The starting design is a helical minibinder of 93 residues, set against a LysM domain-containing protein from Dysgonomonadaceae, possibly just one domain of it.

Target sequence: MEPVTPPVPHQEIKTVVLSEGKTLRLLALDLWGNREFWVYIYLANKDKIPNPNRVPSGTTLVLPEKSAYPINAADPHSVAKAKSLGDEVLRAF

Starting binder sequence: SDILSKLRTGIYKALIDPLQGKEDPHEALNQFANQGGDEVIEEIFQEAEKELKKKVGDDPKKRKKYKKKFDKVRDEVMKEVVKEFKKKKKKKQ

Folding the sequences together gives this model.
């Protein structure tokens, strides 16, 4: 720690507990405006989600920064990339 | 009945078959959503939005108010259906 430095940006890790009736797709819709971005929530929590078809309620999920992934609900290419990646992920399960 | 009641009933009916008889209805909801069920729910939501537009036109204050009610109805129904089928998980369906 440098005592003379400006305020160190604190790393804010945002989390949510997945409530009953909420899916990763609904969470992505709420956060970023399109359900197809669910795959980025999965990738950020892969250690806690052995199967994206079976995510229990009560799971604590880290919400990645929007800037960590190519997330733009207004951009059809962004949505198409997310859908393609999500489809690829789901083929393993 | 009204638009909100139709939205509630539509979502409820769409969730019966995928959640009926499942070990964990919340996890079954995740699988349903990943297998095209999200698109089914979105179509029901869009139908309700069409009816809203016919009823309230372009009044932005009313449309914003109903949009919040639509989101609340969806969240409530999803939670309620999961809770209902959790009560039934001890029995075959």
């Amino acid at each position: 720690m440098e005592p003379v430095t400006p305020p160190v940006p604190h790393q804010e890790i945002k989390t949510v507990v997945l409530s009953e009736g909420k899916t990763l797709r609904l969470l992505a819709l709420d956060l970023w405006g399109n359900r197809e971005f669910w795959v980025y929530i999965y990738l950020a929590n892969k250690d806690k989600i052995p199967n994206p078809n079976r995510v229990p309620s009560g799971t604590t999920l880290v919400l990645p920064e929007k800037s960590a992934y190519p997330i733009n609900a207004a951009d059809p290419h962004s949505v198409a990339k997310a859908k393609s990646l999500g489809d690829e992920v789901l083929r393993a399960f | 009945s009204d638009i909100l009641s139709k939205l509630r009933t539509g979502i409820y009916k769409a969730l019966i078959d995928p959640l009926q008889g499942k070990e964990d209805p919340h996890e079954a909801l995740n699988q349903f959503a990943n297998q095209g069920g999200d698109e089914v729910i979105e179509e029901i939501f869009q139908e309700a939005e069409k009816e809203l537009k016919k009823k309230v036109g372009d009044d932005p204050k009313k449309r914003k108010k109903y949009k919040k009610k639509f989101d609340k109805v969806r969240d409530e129904v999803m939670k309620e259906v999961v809770k209902e089928f959790k009560k039934k998980k001890k029995k075959k369906q």

The binder's second helix lies along two target loops, one running from S19 to T23 and the other from P52 to S57, and presents H26, E27, L29, N30, Q31 and N34 to them. From the third helix, binder D38 forms a salt bridge with target R35. The fourth helix adds more, pairing binder R74, D75 and K86 with target D30, K22 and E20, respectively.

Every structure here is a prediction, and every effect on binding is computed from those models rather than measured. Each step mutates the running best and is compared with it.

We begin with H26S, E27Y and A33Y. Binder H26 hydrogen-bonds to the target backbone at G21, V55 and S57, E27 rests on target R54, and A33 only grazes target T23 and R25. The variant comes out far behind in the prediction. The serine hydrogen-bonds to target E20 instead, Y27 lies against target N53 and R54, and Y33 reaches target L26, while binder N34 loses its bonds to target P52 and N53. Serine is probably too short to bridge the loops as histidine does, though either tyrosine could share the blame.

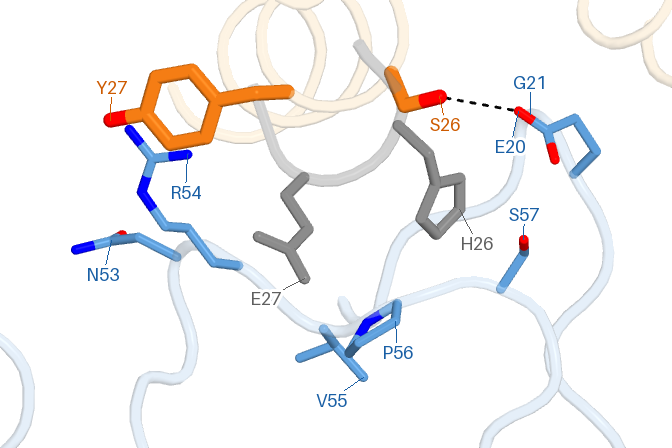
H26S and E27Y near target E20, G21 and N53 to S57, with old side chains in gray, new ones in orange and target residues in blue. Each close-up shows one of several predicted models, with close polar atoms joined by dashes; only those that persist from model to model count as bonds in the text.

The next step is L29F alone, at a binder leucine that sits against target G21 and T23. Predicted affinity decreases sharply. The model cannot place this variant with confidence, so there are no new contacts to read. Glycine lets a neighbor come right up to the backbone, and a snug fit there may leave no room for a rigid ring.

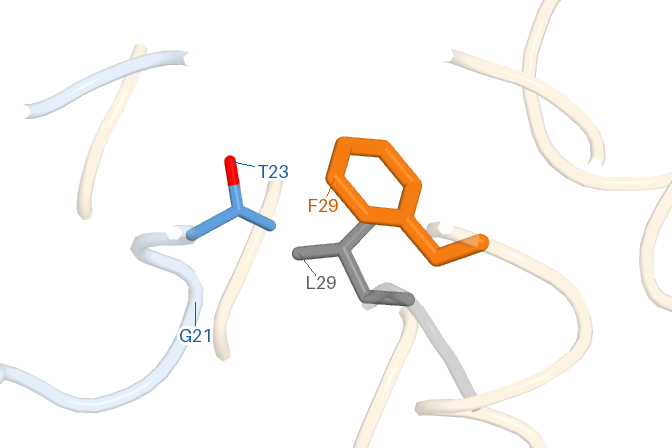
L29F beside target G21 and T23.

Now take N34D. Binder N34 hydrogen-bonds to target R25, N53 and the backbone of P52, and touches target L90. This design falls far behind in the prediction, with no reliable pose. Aspartate has nearly the same shape, and its charge might seem to suit the arginine. But asparagine's amide can donate hydrogen bonds, which a backbone carbonyl needs and a carboxylate cannot supply, and that is the likely loss.

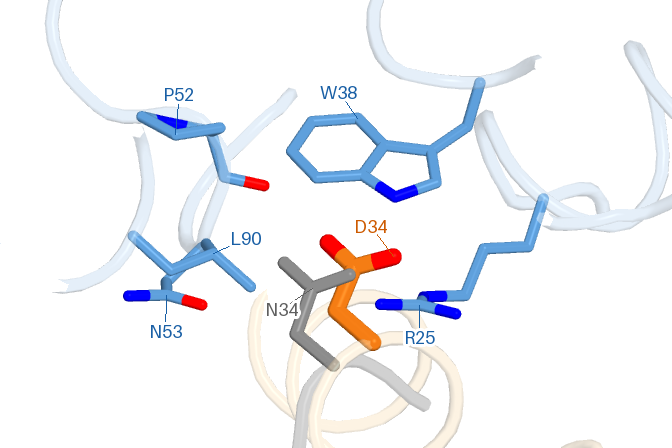
N34D, with the variant laid onto the earlier pose, among target R25, W38, P52, N53 and L90.

H26F, N30D and K79M come together. Binder H26 spans the two loops, N30 touches target N53 and bonds to the backbone of target V55, and K79 brushes target E20 and G21. The result is a large decrease in predicted affinity. No trustworthy complex emerges. Phenylalanine and aspartate both remove hydrogen-bond donors facing the target backbone, a plausible cause, although the three effects cannot be separated.

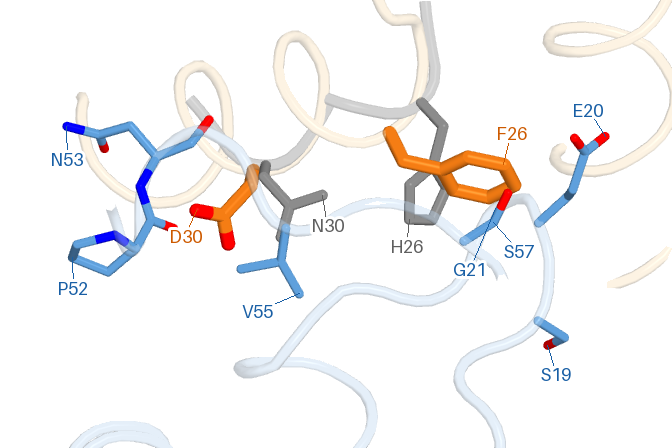
H26F and N30D, with the variant laid onto the earlier pose, near target S19 to G21, P52, N53, V55 and S57.

N30V then changes just that binder asparagine, the partner of target N53 and V55. In the prediction it comes out far behind, and its placement is uncertain. Valine is short, branched and unable to hydrogen-bond through its side chain, which suggests that this position needs a polar group that can reach the target backbone.

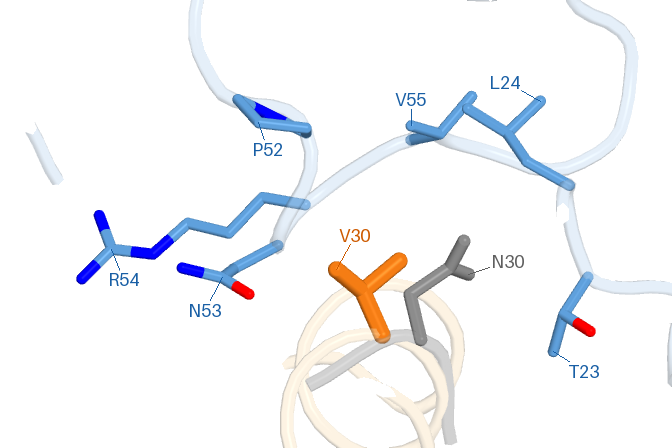
N30V, with the variant laid onto the earlier pose, near target T23, L24 and P52 to V55.

The following step combines A33N, D75E and K86T. Binder A33 sits lightly by target T23 and R25, while D75 and K86 form salt bridges with target K22 and E20. Predicted affinity decreases steeply, and again the pose is unresolved. Asparagine may crowd the alanine's small space, and threonine gives up a charge pair, but no single mutation is shown to be responsible.

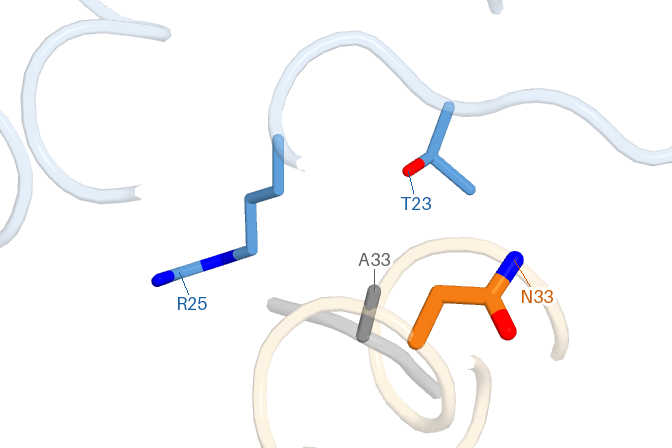
A33N beside target T23 and R25.

On the third helix we have E42F, at a binder glutamate that hardly reaches target R35. This one comes out ahead in the prediction. The phenylalanine lies against R35, and new contacts appear elsewhere, including a salt bridge from binder E39 to the same arginine. An aromatic face suits arginine's long chain and flat, charged end, so the ring probably makes use of a surface that glutamate left open. E42F is carried forward into the running best.

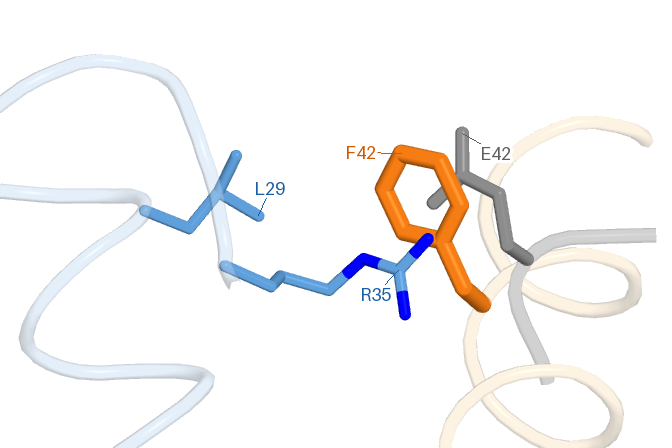
E42F next to target L29 and R35.

Next are E27I, D38E and K86N. Binder E27 now touches target R54 and P56, D38 lies on target R25 and R35 and pairs with the latter, and K86 pairs with target E20. Predicted affinity decreases. I27 adds contact with target V55, E38 forms salt bridges with both arginines, and N86 holds E20 by a hydrogen bond. However, binder N30 and Q31 lose contacts with target N53, and binder R74 loses its bridge to target D30. The local gains may come at the price of a poorer overall fit.

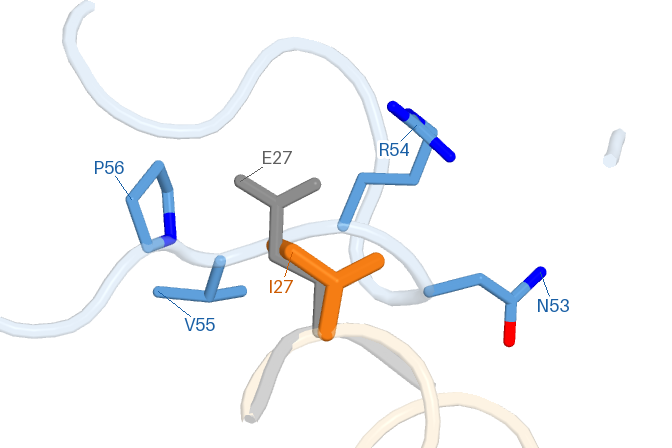
E27I near target N53, R54, V55 and P56.

Consider N30Q, Q31A and V77A. Binder N30 touches target N53 and V55 and bonds to the V55 backbone, Q31 meets N53 through packing and a backbone-to-backbone hydrogen bond, and V77 has no lasting target contact. Here predicted affinity increases. Q30 bonds to the backbone of target K22 and touches T23 while staying against N53 and V55. A31 still rests on N53, and binder H26 picks up target L18. Glutamine keeps the amide and extends its reach, which may help it join the two loops, but the gain belongs to the set. All three mutations enter the running best.

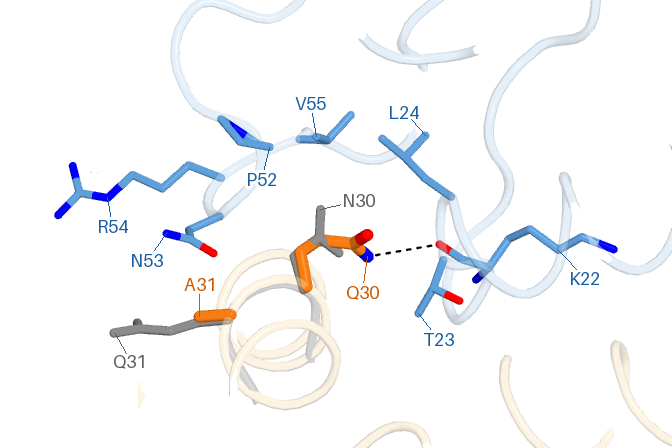
N30Q and Q31A near target K22 to L24 and P52 to V55.

E27I now appears by itself, replacing the binder glutamate on target R54 and P56. The prediction is essentially level, and the running best stays. Isoleucine again adds target V55, while binder H26 loses target L18 and binder A31 trades packing on target N53 for a backbone bond. The acid seems dispensable, which hints that D38E or K86N caused the earlier decrease, albeit in a different background.

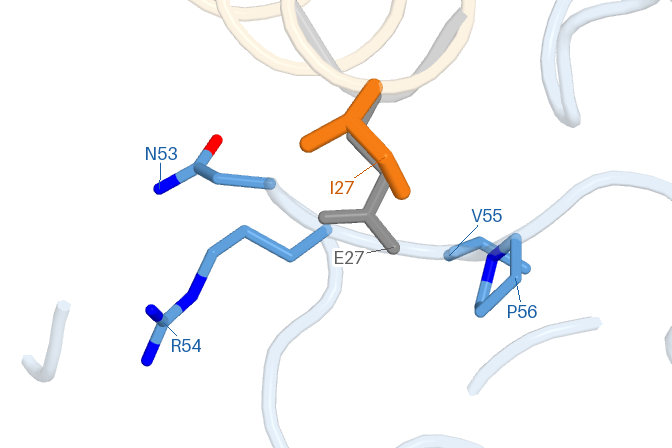
E27I against target N53 to P56.

K64A removes a lysine on the binder's fourth helix that makes no steady contact with the target. Predicted affinity holds about even. The alanine makes none either, as expected away from the interface, and it is not kept.

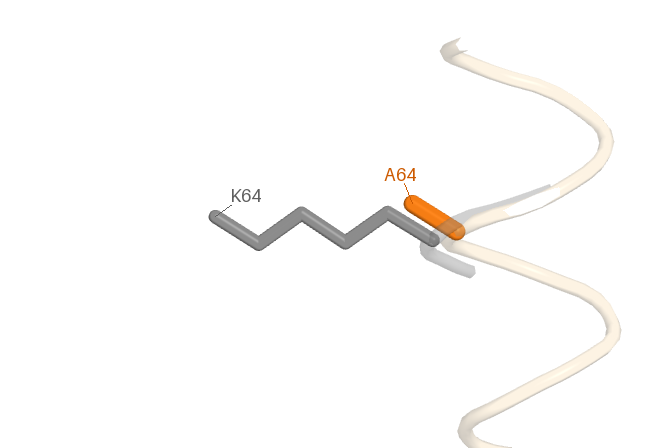
K64A, with no target residue close enough to draw.

Q46N shortens a glutamine on the binder's third helix, also without a persistent partner. The variant comes out neither ahead nor behind in the prediction. Asparagine likewise stays clear of the target, and the running best is unchanged.

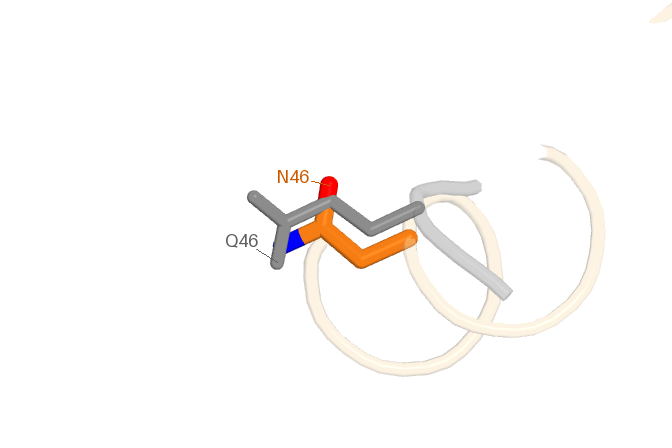
Q46N, with no target residue near enough to be shown.

Then come L29R, D71E and R74K. Binder L29 covers target G21 and T23, D71 sits near the like-charged target D30, and R74 pairs with that aspartate while lying on target L26. Predicted affinity decreases greatly, and the model finds no convincing arrangement. The latter two mutations preserve charge, so suspicion falls on the long, charged arginine in a spot that also disfavored phenylalanine, though it is not tested alone.

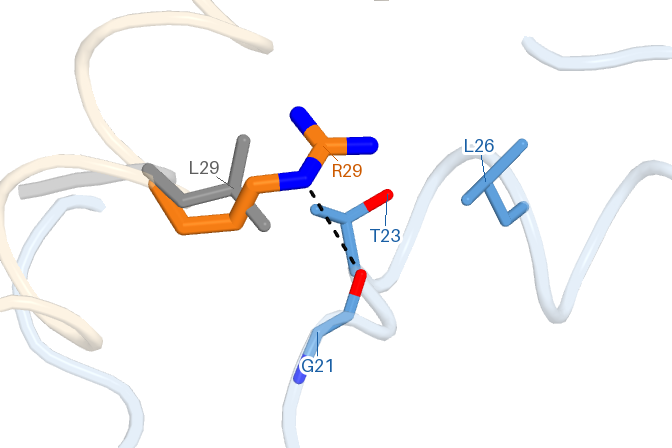
L29R near target G21, T23 and L26.

Another step joins A31D, A33S and N34D. Binder A31 touches target N53, A33 skims target T23 and R25, and N34 bonds to target R25, P52 and N53. The prediction puts this design far behind, without a dependable pose. N34D did as much on its own, so the missing amide could explain it, and we learn little about the other two.

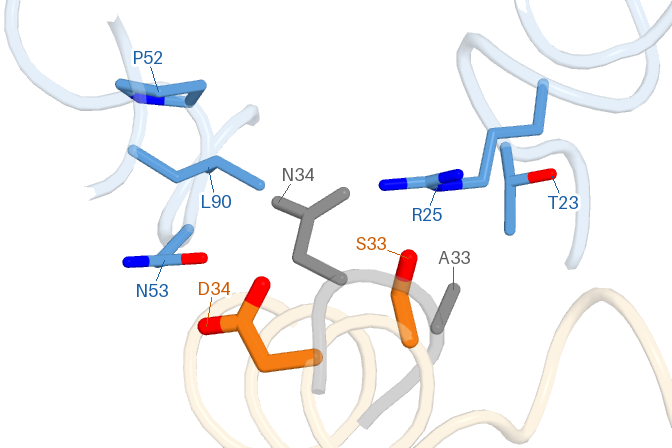
N34D and A33S, with the variant laid onto the earlier pose, near target T23, R25, P52, N53 and L90.

E27I returns with L52A and D71A. Binder E27 rests on target R54 and P56, L52 has no regular target contact, and D71 faces the negative charge of target D30. There is no appreciable change in predicted affinity. I27 reaches target V55 as before, A52 stays out of contact, and A71 just skirts D30. Removing the like-charge pairing brings no visible benefit in this combination, and nothing is carried forward.

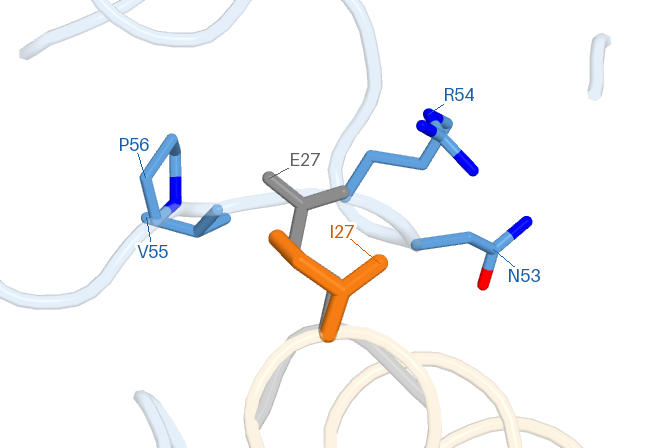
E27I alongside target N53, R54, V55 and P56.

Now E27I is accompanied by P18A and E39D. Binder P18 lies in a loop with no steady target contact, E27 is on target R54 and P56, and E39 pairs with target R35 close to the acidic target E36. The prediction is about a tie. A18 remains free of the target, I27 adds V55, and D39 keeps the salt bridge, so the shorter acid apparently serves. The running best stands.

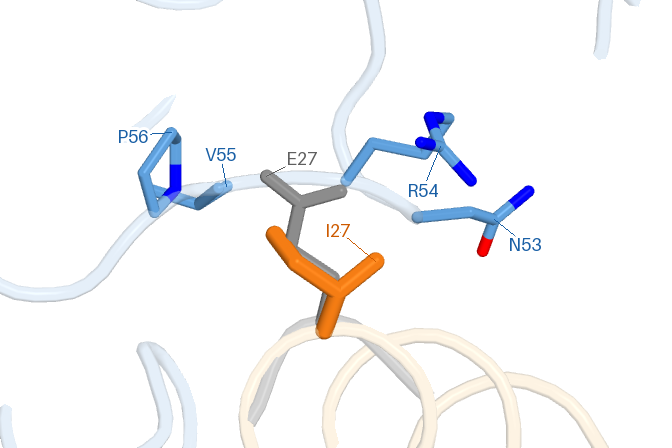
E27I by the target loop from N53 to P56.

We turn to A31R, A33S and R74E. Binder A31 touches target N53, and A33 is at the edge of target T23 and R25. Binder R74 lies on target L26 and pairs with target D30, near the like-charged K22. This variant comes out behind in the prediction. R31 still touches N53, and S33 makes a backbone hydrogen bond with R25. E74 stays on L26 but pairs with target R35, while binder D38 leaves R35 for a salt bridge with R25 and binder Q30 changes backbone partners. The charge reversal may disturb the salt-bridge network, though the other mutations could contribute.

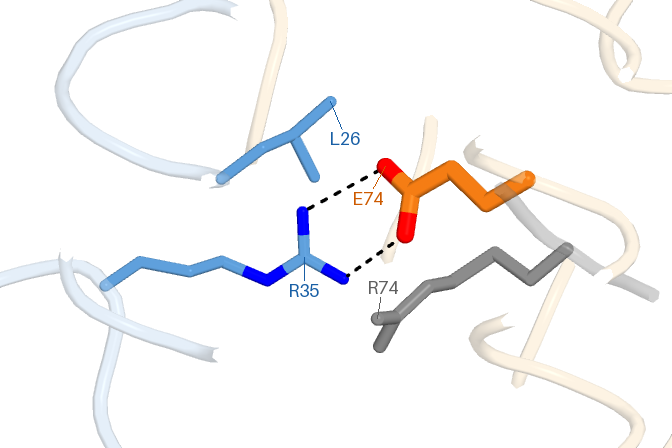
R74E, with the old binder laid onto the new pose, near target L26 and R35.

The best design overall carries N30Q, Q31A, E42F and V77A. It comes out far ahead of the start in the prediction, and its interface is modelled with confidence.

Final binder sequence: SDILSKLRTGIYKALIDPLQGKEDPHEALQAFANQGGDEVIFEIFQEAEKELKKKVGDDPKKRKKYKKKFDKVRDEAMKEVVKEFKKKKKKKQ

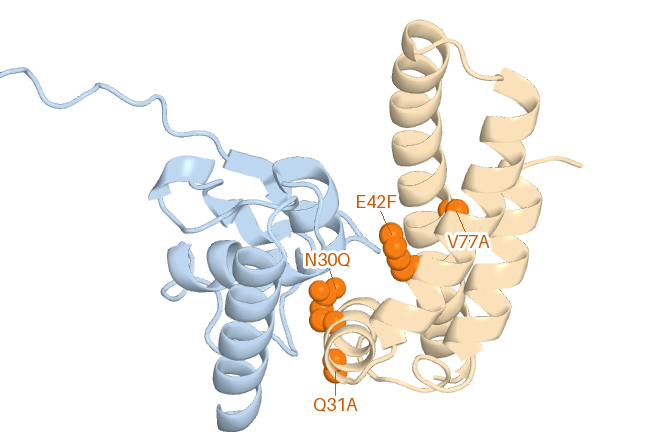
The whole final complex, with the target in pale blue, the binder in pale orange and side chains that differ from the start as orange spheres.

So what does this target want? The predictions favor a helix that offers hydrogen bonds to the exposed backbone of its two loops. On the binder, that means histidine at 26, an amide at 30, with glutamine in the best design, and asparagine at 34. Leucine at 29 fits against target G21 and T23, and alanine is the safest choice at 33, although its replacements only appear alongside other mutations.

Around that center, the models favor an aromatic ring at binder position 42, which in the final complex covers target L29 and R35, with acids at binder 38 and 39 pairing with that arginine. The best design also keeps binder R74, D75 and K86 opposite target D30, K22 and E20. Binder position 27 accepts glutamate or isoleucine, and the mutations at 46 and 64 make little difference.

The predictions argue against bulk at binder position 29, valine at 30 and aspartate at 34 and, less certainly, against replacing H26 or reversing the charge at 74. Above all, they favor keeping the groups that hydrogen-bond to the target backbone, since extra contacts elsewhere do not make up for their loss in these models.